The surface that this minibinder covered on its target, a Knr4/Smi1-like domain-containing protein from Flavobacteriales, ran from a helix across short strands and several loops. It mixed aromatic rings and prolines with polar and charged side chains. The binder was a 64-residue chain of three helices. Every structure and effect reported here came from a computer prediction, and none was measured.

The target sequence was: MYNKLLTIENEILTTSNNLAPSYNIGNWVVPPSYYEFSKELGYGLLLELFLTYIPMGKGNKFCDSLENQNIYLKNILKKYLETPLRMLKNSDNYNLIANAEPFMFSENGEIVFWDIREPKNGEYPIYLANFPVGVYYAGGNFKEFIVNLTDKDKYKKILTFHQEPLLPKFKPLKLR

The starting binder was: MSIFKDIEQMAARAGKKLSKKDKVKYIKQLIEVIEEEEEEGGNPEVLKFLFKFLKKSIKDLLES

Each step applied several mutations to the template, meaning the best design so far, and compared the result with it. Mutations always refer to the binder. The starting design served as the first template.

Step 1 combined I3→F in helix 1 with K21→I and E36→M in helix 2. I3 had rested against target E82, K21 had grazed target Q163, and E36 had formed a salt bridge with target R86. The set was predicted to be tolerated, with about the same result, and the template stayed. The binder shifted, with F3 lying against target K79 and Y80, while I21 and M36 held no lasting contact. The E36 salt bridge seemed dispensable, unless the new ring made up for it.

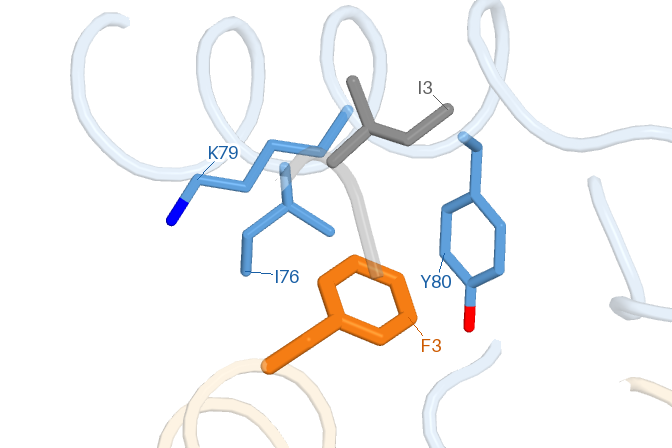
I3→F near target I76, K79 and Y80, with the old binder laid onto the new pose; close-ups show old side chains gray, new ones orange and target residues blue. These views use one predicted model apiece and draw its polar contacts as dashes; the discussion ignores those that don't recur across predictions.

Step 2 introduced K17→M in the first loop and K21→M, Y26→L and E40→K in helix 2. K17 had lain along target E107 and N108, K21 had brushed Q163, Y26 had met F161, and E40 had touched R86. The variant was a poorer predicted binder and was dropped. It could not be placed reliably on the target, so its contacts were unknown. Losing an aromatic partner for F161 and putting a positive charge near R86 were both plausible causes.

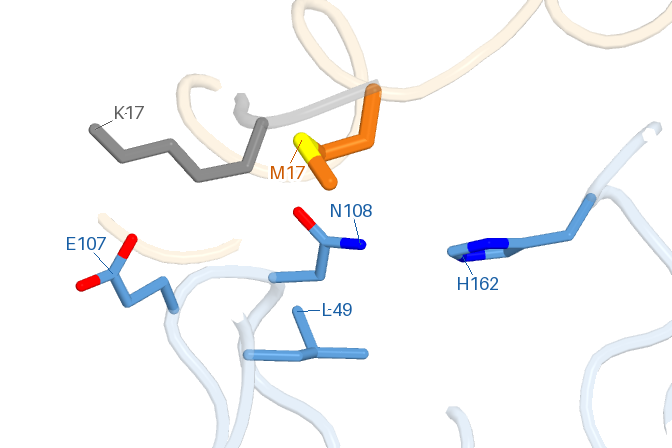
K17→M with target L49, E107, N108 and H162.

In step 3, the mutations were M10→L, L18→Q, L30→A and E36→K. M10, in helix 1, had nestled among target I76, Y80, F105, G109 and I111. L18, in the loop, had touched target N108, F161 and H162, while L30 had met P132 and E36 had paired with R86. Predicted affinity decreased, and the template was kept. No trustworthy binding arrangement emerged. Reshaping or removing so many hydrophobic side chains may have undermined the fit, although no mutation could be singled out.

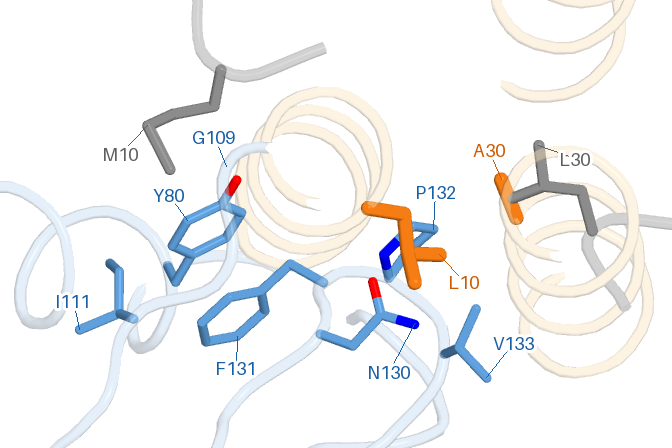
M10→L and L30→A, laid onto the earlier pose, near target Y80, I111, F131 and P132.

Step 4 brought M10→S, Y26→I, E40→D and N43→W. M10 had occupied the hydrophobic patch around target F105, Y26 and E40 had met target F161 and R86, and N43, in the second loop, had skimmed target P84. This combination was predicted to be damaging and was discarded. Its position on the target was uncertain. A small, polar serine would probably leave much of the methionine's patch uncovered, but the other mutations could have contributed too.

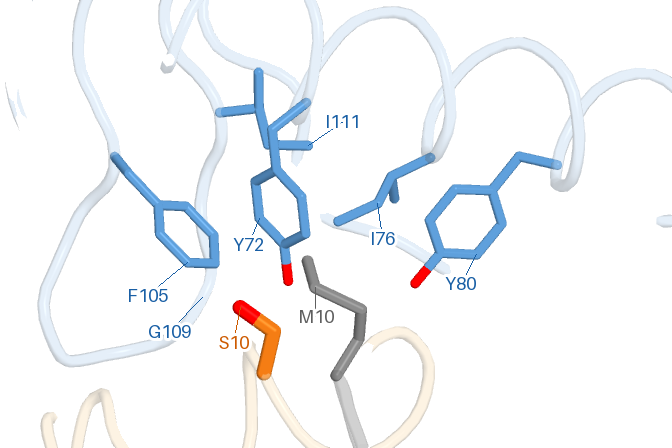
M10→S, laid onto the earlier pose, with target I76, Y80, F105 and I111.

Step 5 paired Y26→F with L30→K in helix 2, where the old residues had leaned on target F161 and P132, respectively. The variant was predicted to bind more weakly and was set aside. Again, no dependable complex was modelled. Phenylalanine removed only a hydroxyl group, whereas lysine brought a charge to a nonpolar contact. That made L30→K the likelier cause, without clearing Y26→F.

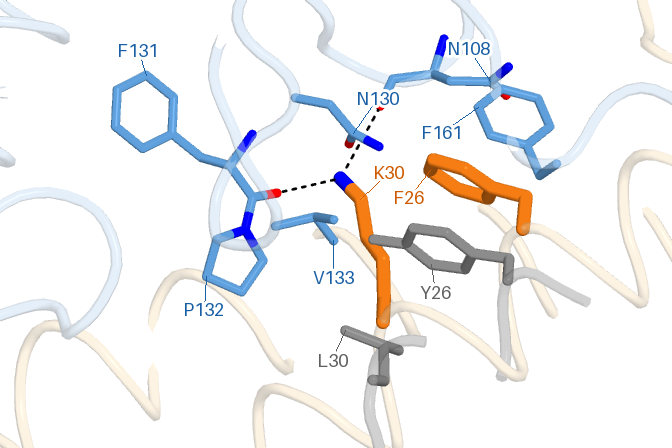
Y26→F and L30→K near target F131, P132, V133 and F161.

Step 6 tested K25→E in helix 2 and N43→S in the second loop. K25 had touched target F161 while sitting near the like charge of target K156, and N43 had only skimmed P84. Predicted affinity increased greatly, and this design became the template. E25 kept the F161 contact, S43 had no steady partner, and binder Q29 gained a hydrogen bond to the backbone of target T160. Relief of the repulsion between the lysines was the likeliest explanation, though the serine was never tested separately.

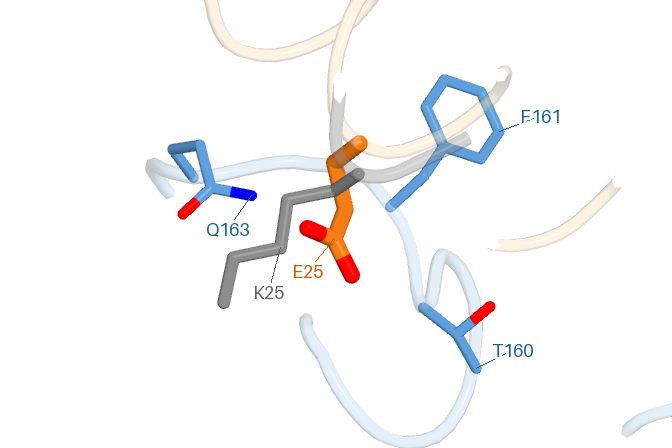
K25→E with target T160, F161 and Q163.

Step 7 made I7→L and R13→M in helix 1, K16→R in the loop and D22→S in helix 2. In the current template, I7 had touched target Y80 and F105. R13 had paired with target D64 but lain near the positive R176, and K16 had paired with target E48. D22 had contacted target F161 and H162 and hydrogen-bonded to the Q163 backbone.

The set was predicted to be advantageous and was carried forward. L7 lay against target K79 and Y80, M13 covered F105 and G109, and the backbone of R16 bonded to N108. S22 retained the bond to Q163. Methionine may have suited this spot by extending the nonpolar surface beside binder M10 and removing a charge conflict, but the credit belonged to the whole group.

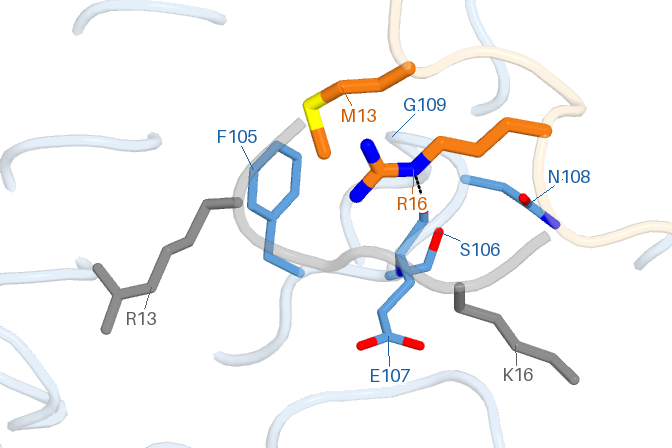
R13→M and K16→R beside target F105, E107, N108 and G109, with the old binder laid onto the new pose.

In step 8, M10→I was joined by A14→G in the first loop. M10 had reached target I76, Y80, F105 and G109, and A14 had lightly touched N108. The result was a poorer predicted binder, so the template stood. I10 reached only I76 and F105, while G14 still grazed N108. The shorter, branched isoleucine apparently could not span the patch as methionine did, and glycine may also have loosened the loop.

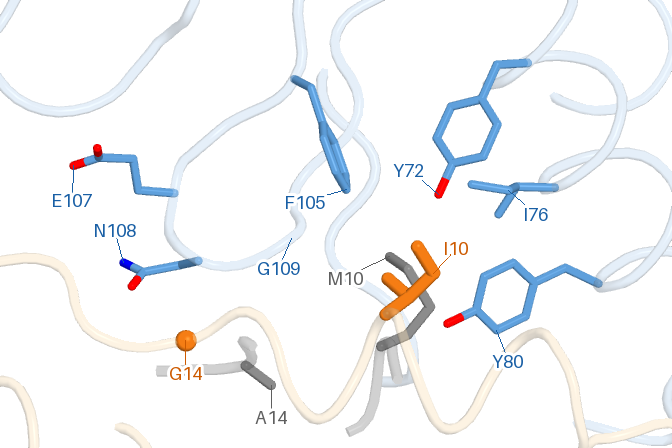
M10→I and A14→G near target I76, Y80, F105 and N108.

Step 9 altered helix 3 with V46→I, F49→L and D60→V. V46 had sat against target P84 and F49 against Y80, whereas D60 had no regular partner. Predicted affinity fell, and the mutations were left behind. I46 spread across target T83, P84 and L85, but L49 and V60 made no lasting contact, and binder M10 lost touch with Y80. Broader contact at position 46 thus did not ensure a better design, and the cause of the decline remained unclear.

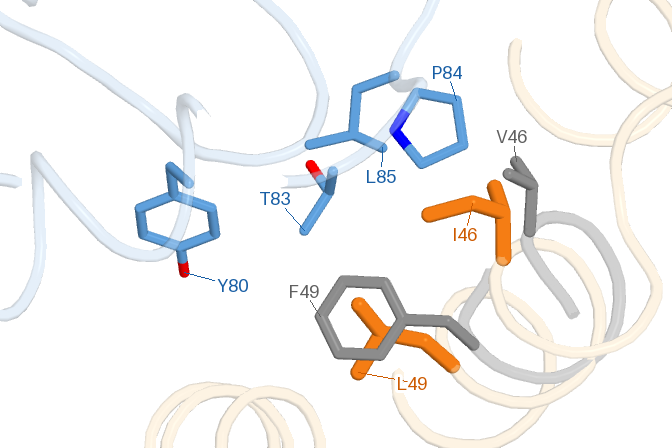
V46→I and F49→L with target Y80, T83, P84 and L85.

Step 10 combined F4→Y and A12→K in helix 1 with E63→A near the end of helix 3. Only F4 had steadily touched the target, at T83 and L85. The variant was predicted to bind more tightly and became the template. Y4 kept the T83 contact, and K12 and A63 made none. Elsewhere, binder I3 reached target E82, and binder E37 hydrogen-bonded to the R86 backbone. A small adjustment in how the helices sat may have helped, since the mutated residues' own contacts did not explain the gain.

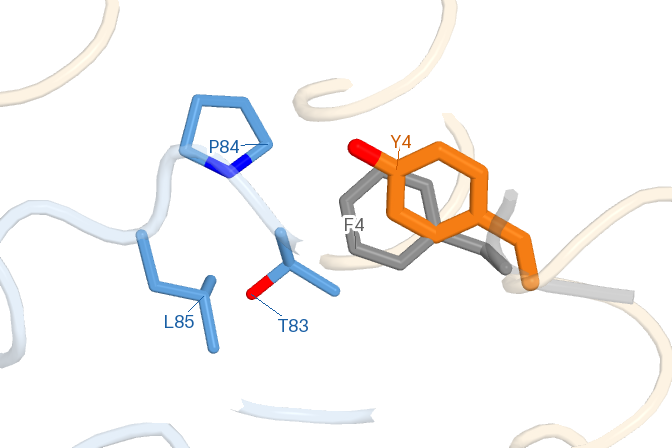
F4→Y with target T83, P84 and L85.

Step 11 revisited M10→I and D60→V, this time together. M10 had still spanned target I76, Y80, F105 and G109, while D60 had remained free of the target. The pair was predicted to be damaging and was not retained. I10 touched only F105, and V60 found no partner. The shrunken contact echoed step 8 and supported a need for methionine's reach, although a cost from valine, which favors helices poorly, could not be excluded.

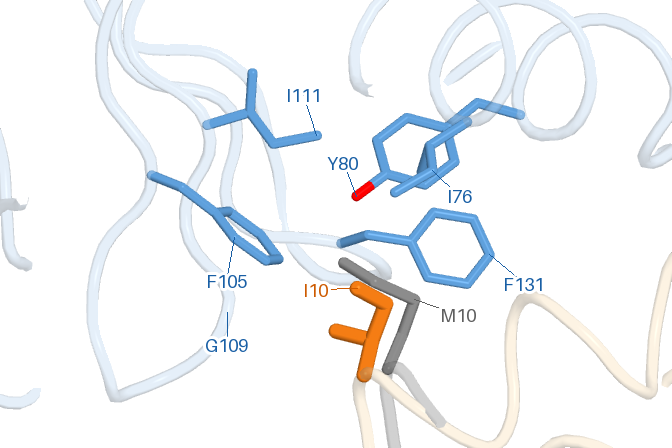
M10→I with target I76, Y80, F105, G109, I111 and F131.

Step 12 placed L47→I and F49→L in helix 3. L47 had made no regular target contact, and F49 had rested on target Y80. Predicted affinity was essentially unchanged, and the template stayed. I47 remained out of contact, and L49 merely brushed target T83. The ring at position 49 therefore appeared nonessential, which suggested that V46→I or D60→V had mattered more in step 9.

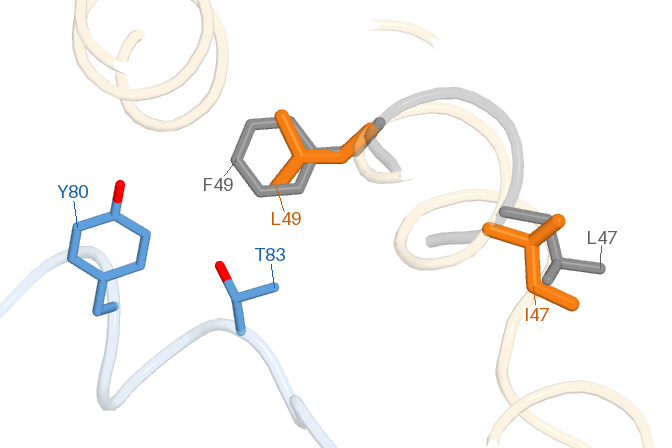
F49→L and L47→I with target Y80 and T83.

Step 13 tried S57→A and L62→K, also in helix 3, where neither old residue had steadily touched the target. This was a better predicted binder and was adopted as the template. Neither new residue engaged the target, so contacts offered no explanation. Alanine favors helices more than serine does, and lysine suits a solvent-facing position, so the benefit may have arisen within the binder itself.

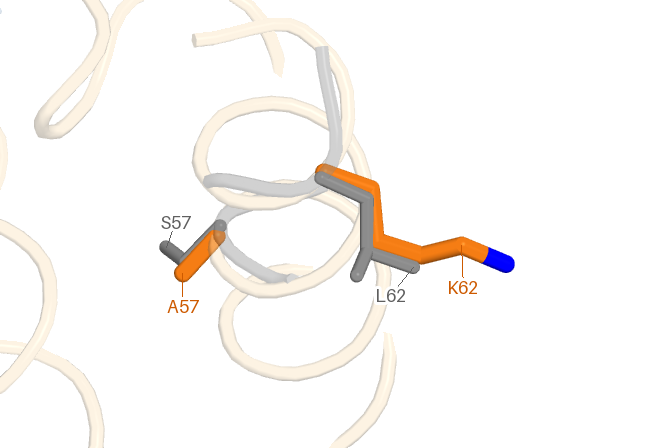
S57→A and L62→K, with no target residue close enough to be drawn.

In step 14, A14→D in the loop accompanied L50→F in helix 3. A14 had grazed target N108, and L50 had lain against L85 and P132. Predicted affinity decreased sharply, and the variant was dropped. F50 kept the same partners, but D14 had none. Binder M10 lost target G109, and binder M13 lost F105. Either the aspartate or the bulkier ring may have nudged helix 1 away from its hydrophobic patch.

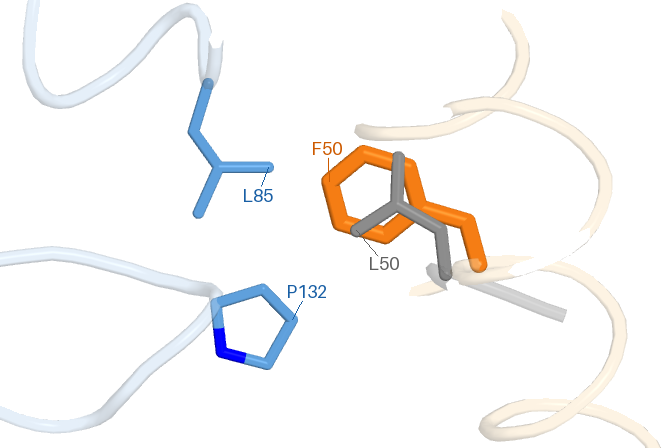
L50→F with target L85 and P132.

Step 15 introduced R16→E, Y26→E and E40→L. R16 had hydrogen-bonded to target E107 and N108, Y26 had met F161, and E40 had by now formed a salt bridge with R86. The set was predicted to be severely damaging and was discarded. No reliable placement was found. Likely liabilities included a negative charge near E107, the loss of the ring beside F161 and the removal of the salt bridge.

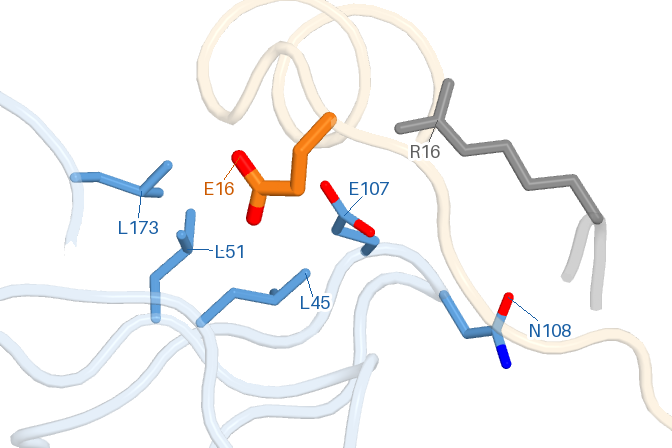
R16→E, laid onto the earlier pose, near target L45, L51, E107 and N108.

Step 16 made I3→E, E25→T, E37→V and V46→Y. I3 had touched target K79 and E82, E25 had met F161, E37 had bonded to the R86 backbone, and V46 had rested on P84. The variant was predicted to bind far more weakly, so the template remained. E3 and V37 lost their contacts, and binder E40 slipped off R86. T25 kept F161 and bonded to target Q163, while Y46 covered T83, P84 and L85. These additions apparently could not offset the weakened hold on the target's helix and on R86.

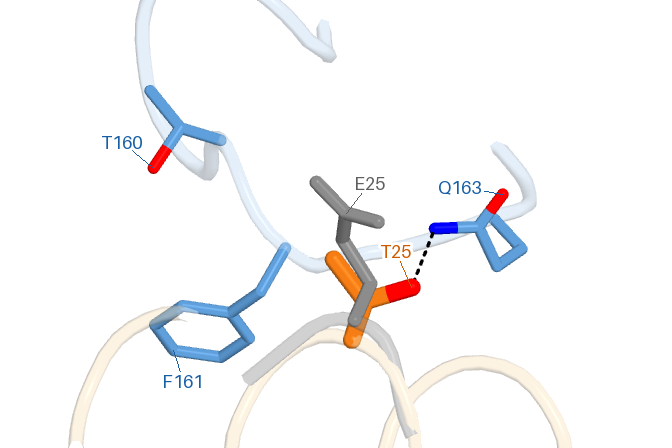
E25→T with target T160, F161 and Q163.

Step 17 combined G15→S in the loop with K21→N and S22→Q in helix 2. G15 had skimmed target N108, K21 had lain against Q163, and S22 had bonded to the Q163 backbone. The result was a much poorer predicted binder and was not kept. S15 still skimmed N108, and the backbone of N21 bonded to Q163. Q22 bonded instead to target H162, which binder L18 no longer touched. The longer glutamine may have displaced L18, or the loop may have needed glycine's flexibility.

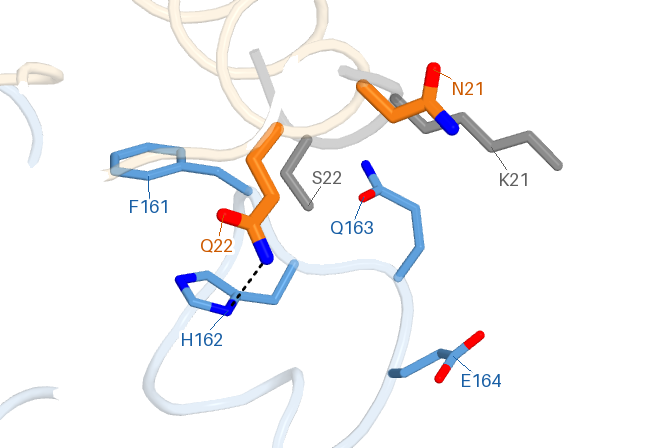
S22→Q and K21→N with target F161, H162, Q163 and E164.

Step 18 tested Y4→N, A14→L, V33→E and E37→K. Y4 had touched target T83, A14 had grazed N108, V33 had brushed P132 and V133, and E37 had engaged R86. Predicted affinity dropped steeply, and the template was retained. The complex was too uncertain to yield contacts. A lysine facing R86, a charge beside nonpolar residues and added bulk in the loop could each have interfered.

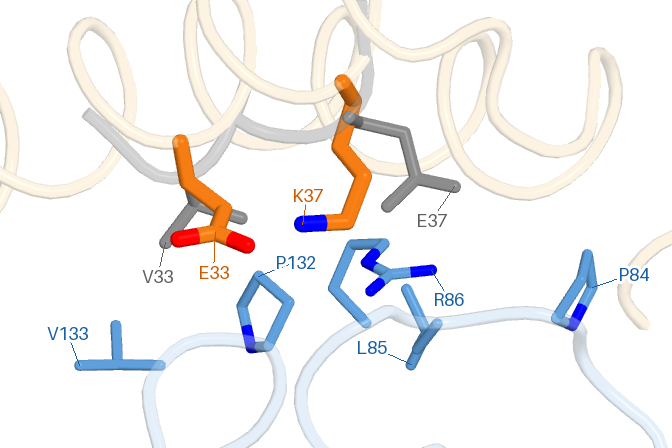
E37→K and V33→E, laid onto the earlier pose, near target L85, R86, P132 and V133.

The best design overall was the template from step 13, which carried the mutations of steps 6, 7, 10 and 13. It was a far better predicted binder than the starting design, and its interface was modelled with confidence.

Its sequence was: MSIYKDLEQMAKMAGRKLSKKSKVEYIKQLIEVIEEEEEEGGSPEVLKFLFKFLKKAIKDLKAS

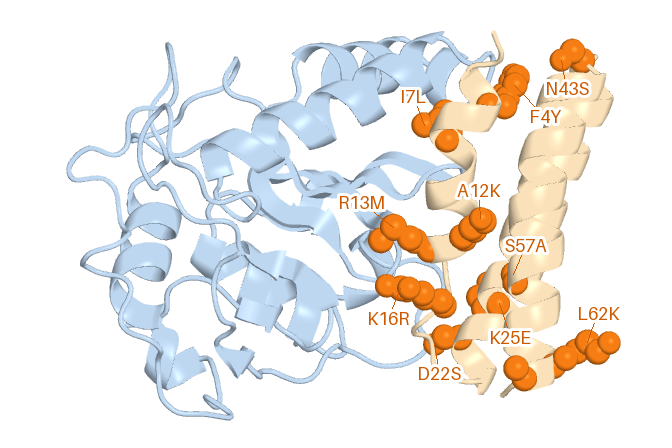
The final complex, with the target pale blue, the binder pale orange and side chains that differ from the start as orange spheres.

Taken together, the predictions favored a hydrophobic face on helix 1, with a long, flexible methionine at binder position 10 spanning target I76, Y80, F105 and G109, flanked by L7 and M13. They also favored keeping binder L18 and Y26 against target F161, and L30 and L50 against target P132. Around these nonpolar contacts, the preferred binder residues were glutamate at 25, where lysine had faced target K156, a small hydrogen-bonding side chain at 22, glutamine at 29 for target T160, and glutamates at 37 and 40 for target R86. The binder's first loop did best with G15 and A14 intact and its backbone bonded to target N108.

The predictions disfavored shorter or branched residues at binder position 10, replacements for Y26, charges at 30 or 33, positive side chains facing target R86, and extra bulk at 46 or 50. Binder E36 and F49 appeared more negotiable. Because every mutation was tested alongside others, these preferences remained inferences, firmest where a pattern recurred, as it did at positions 10 and 26.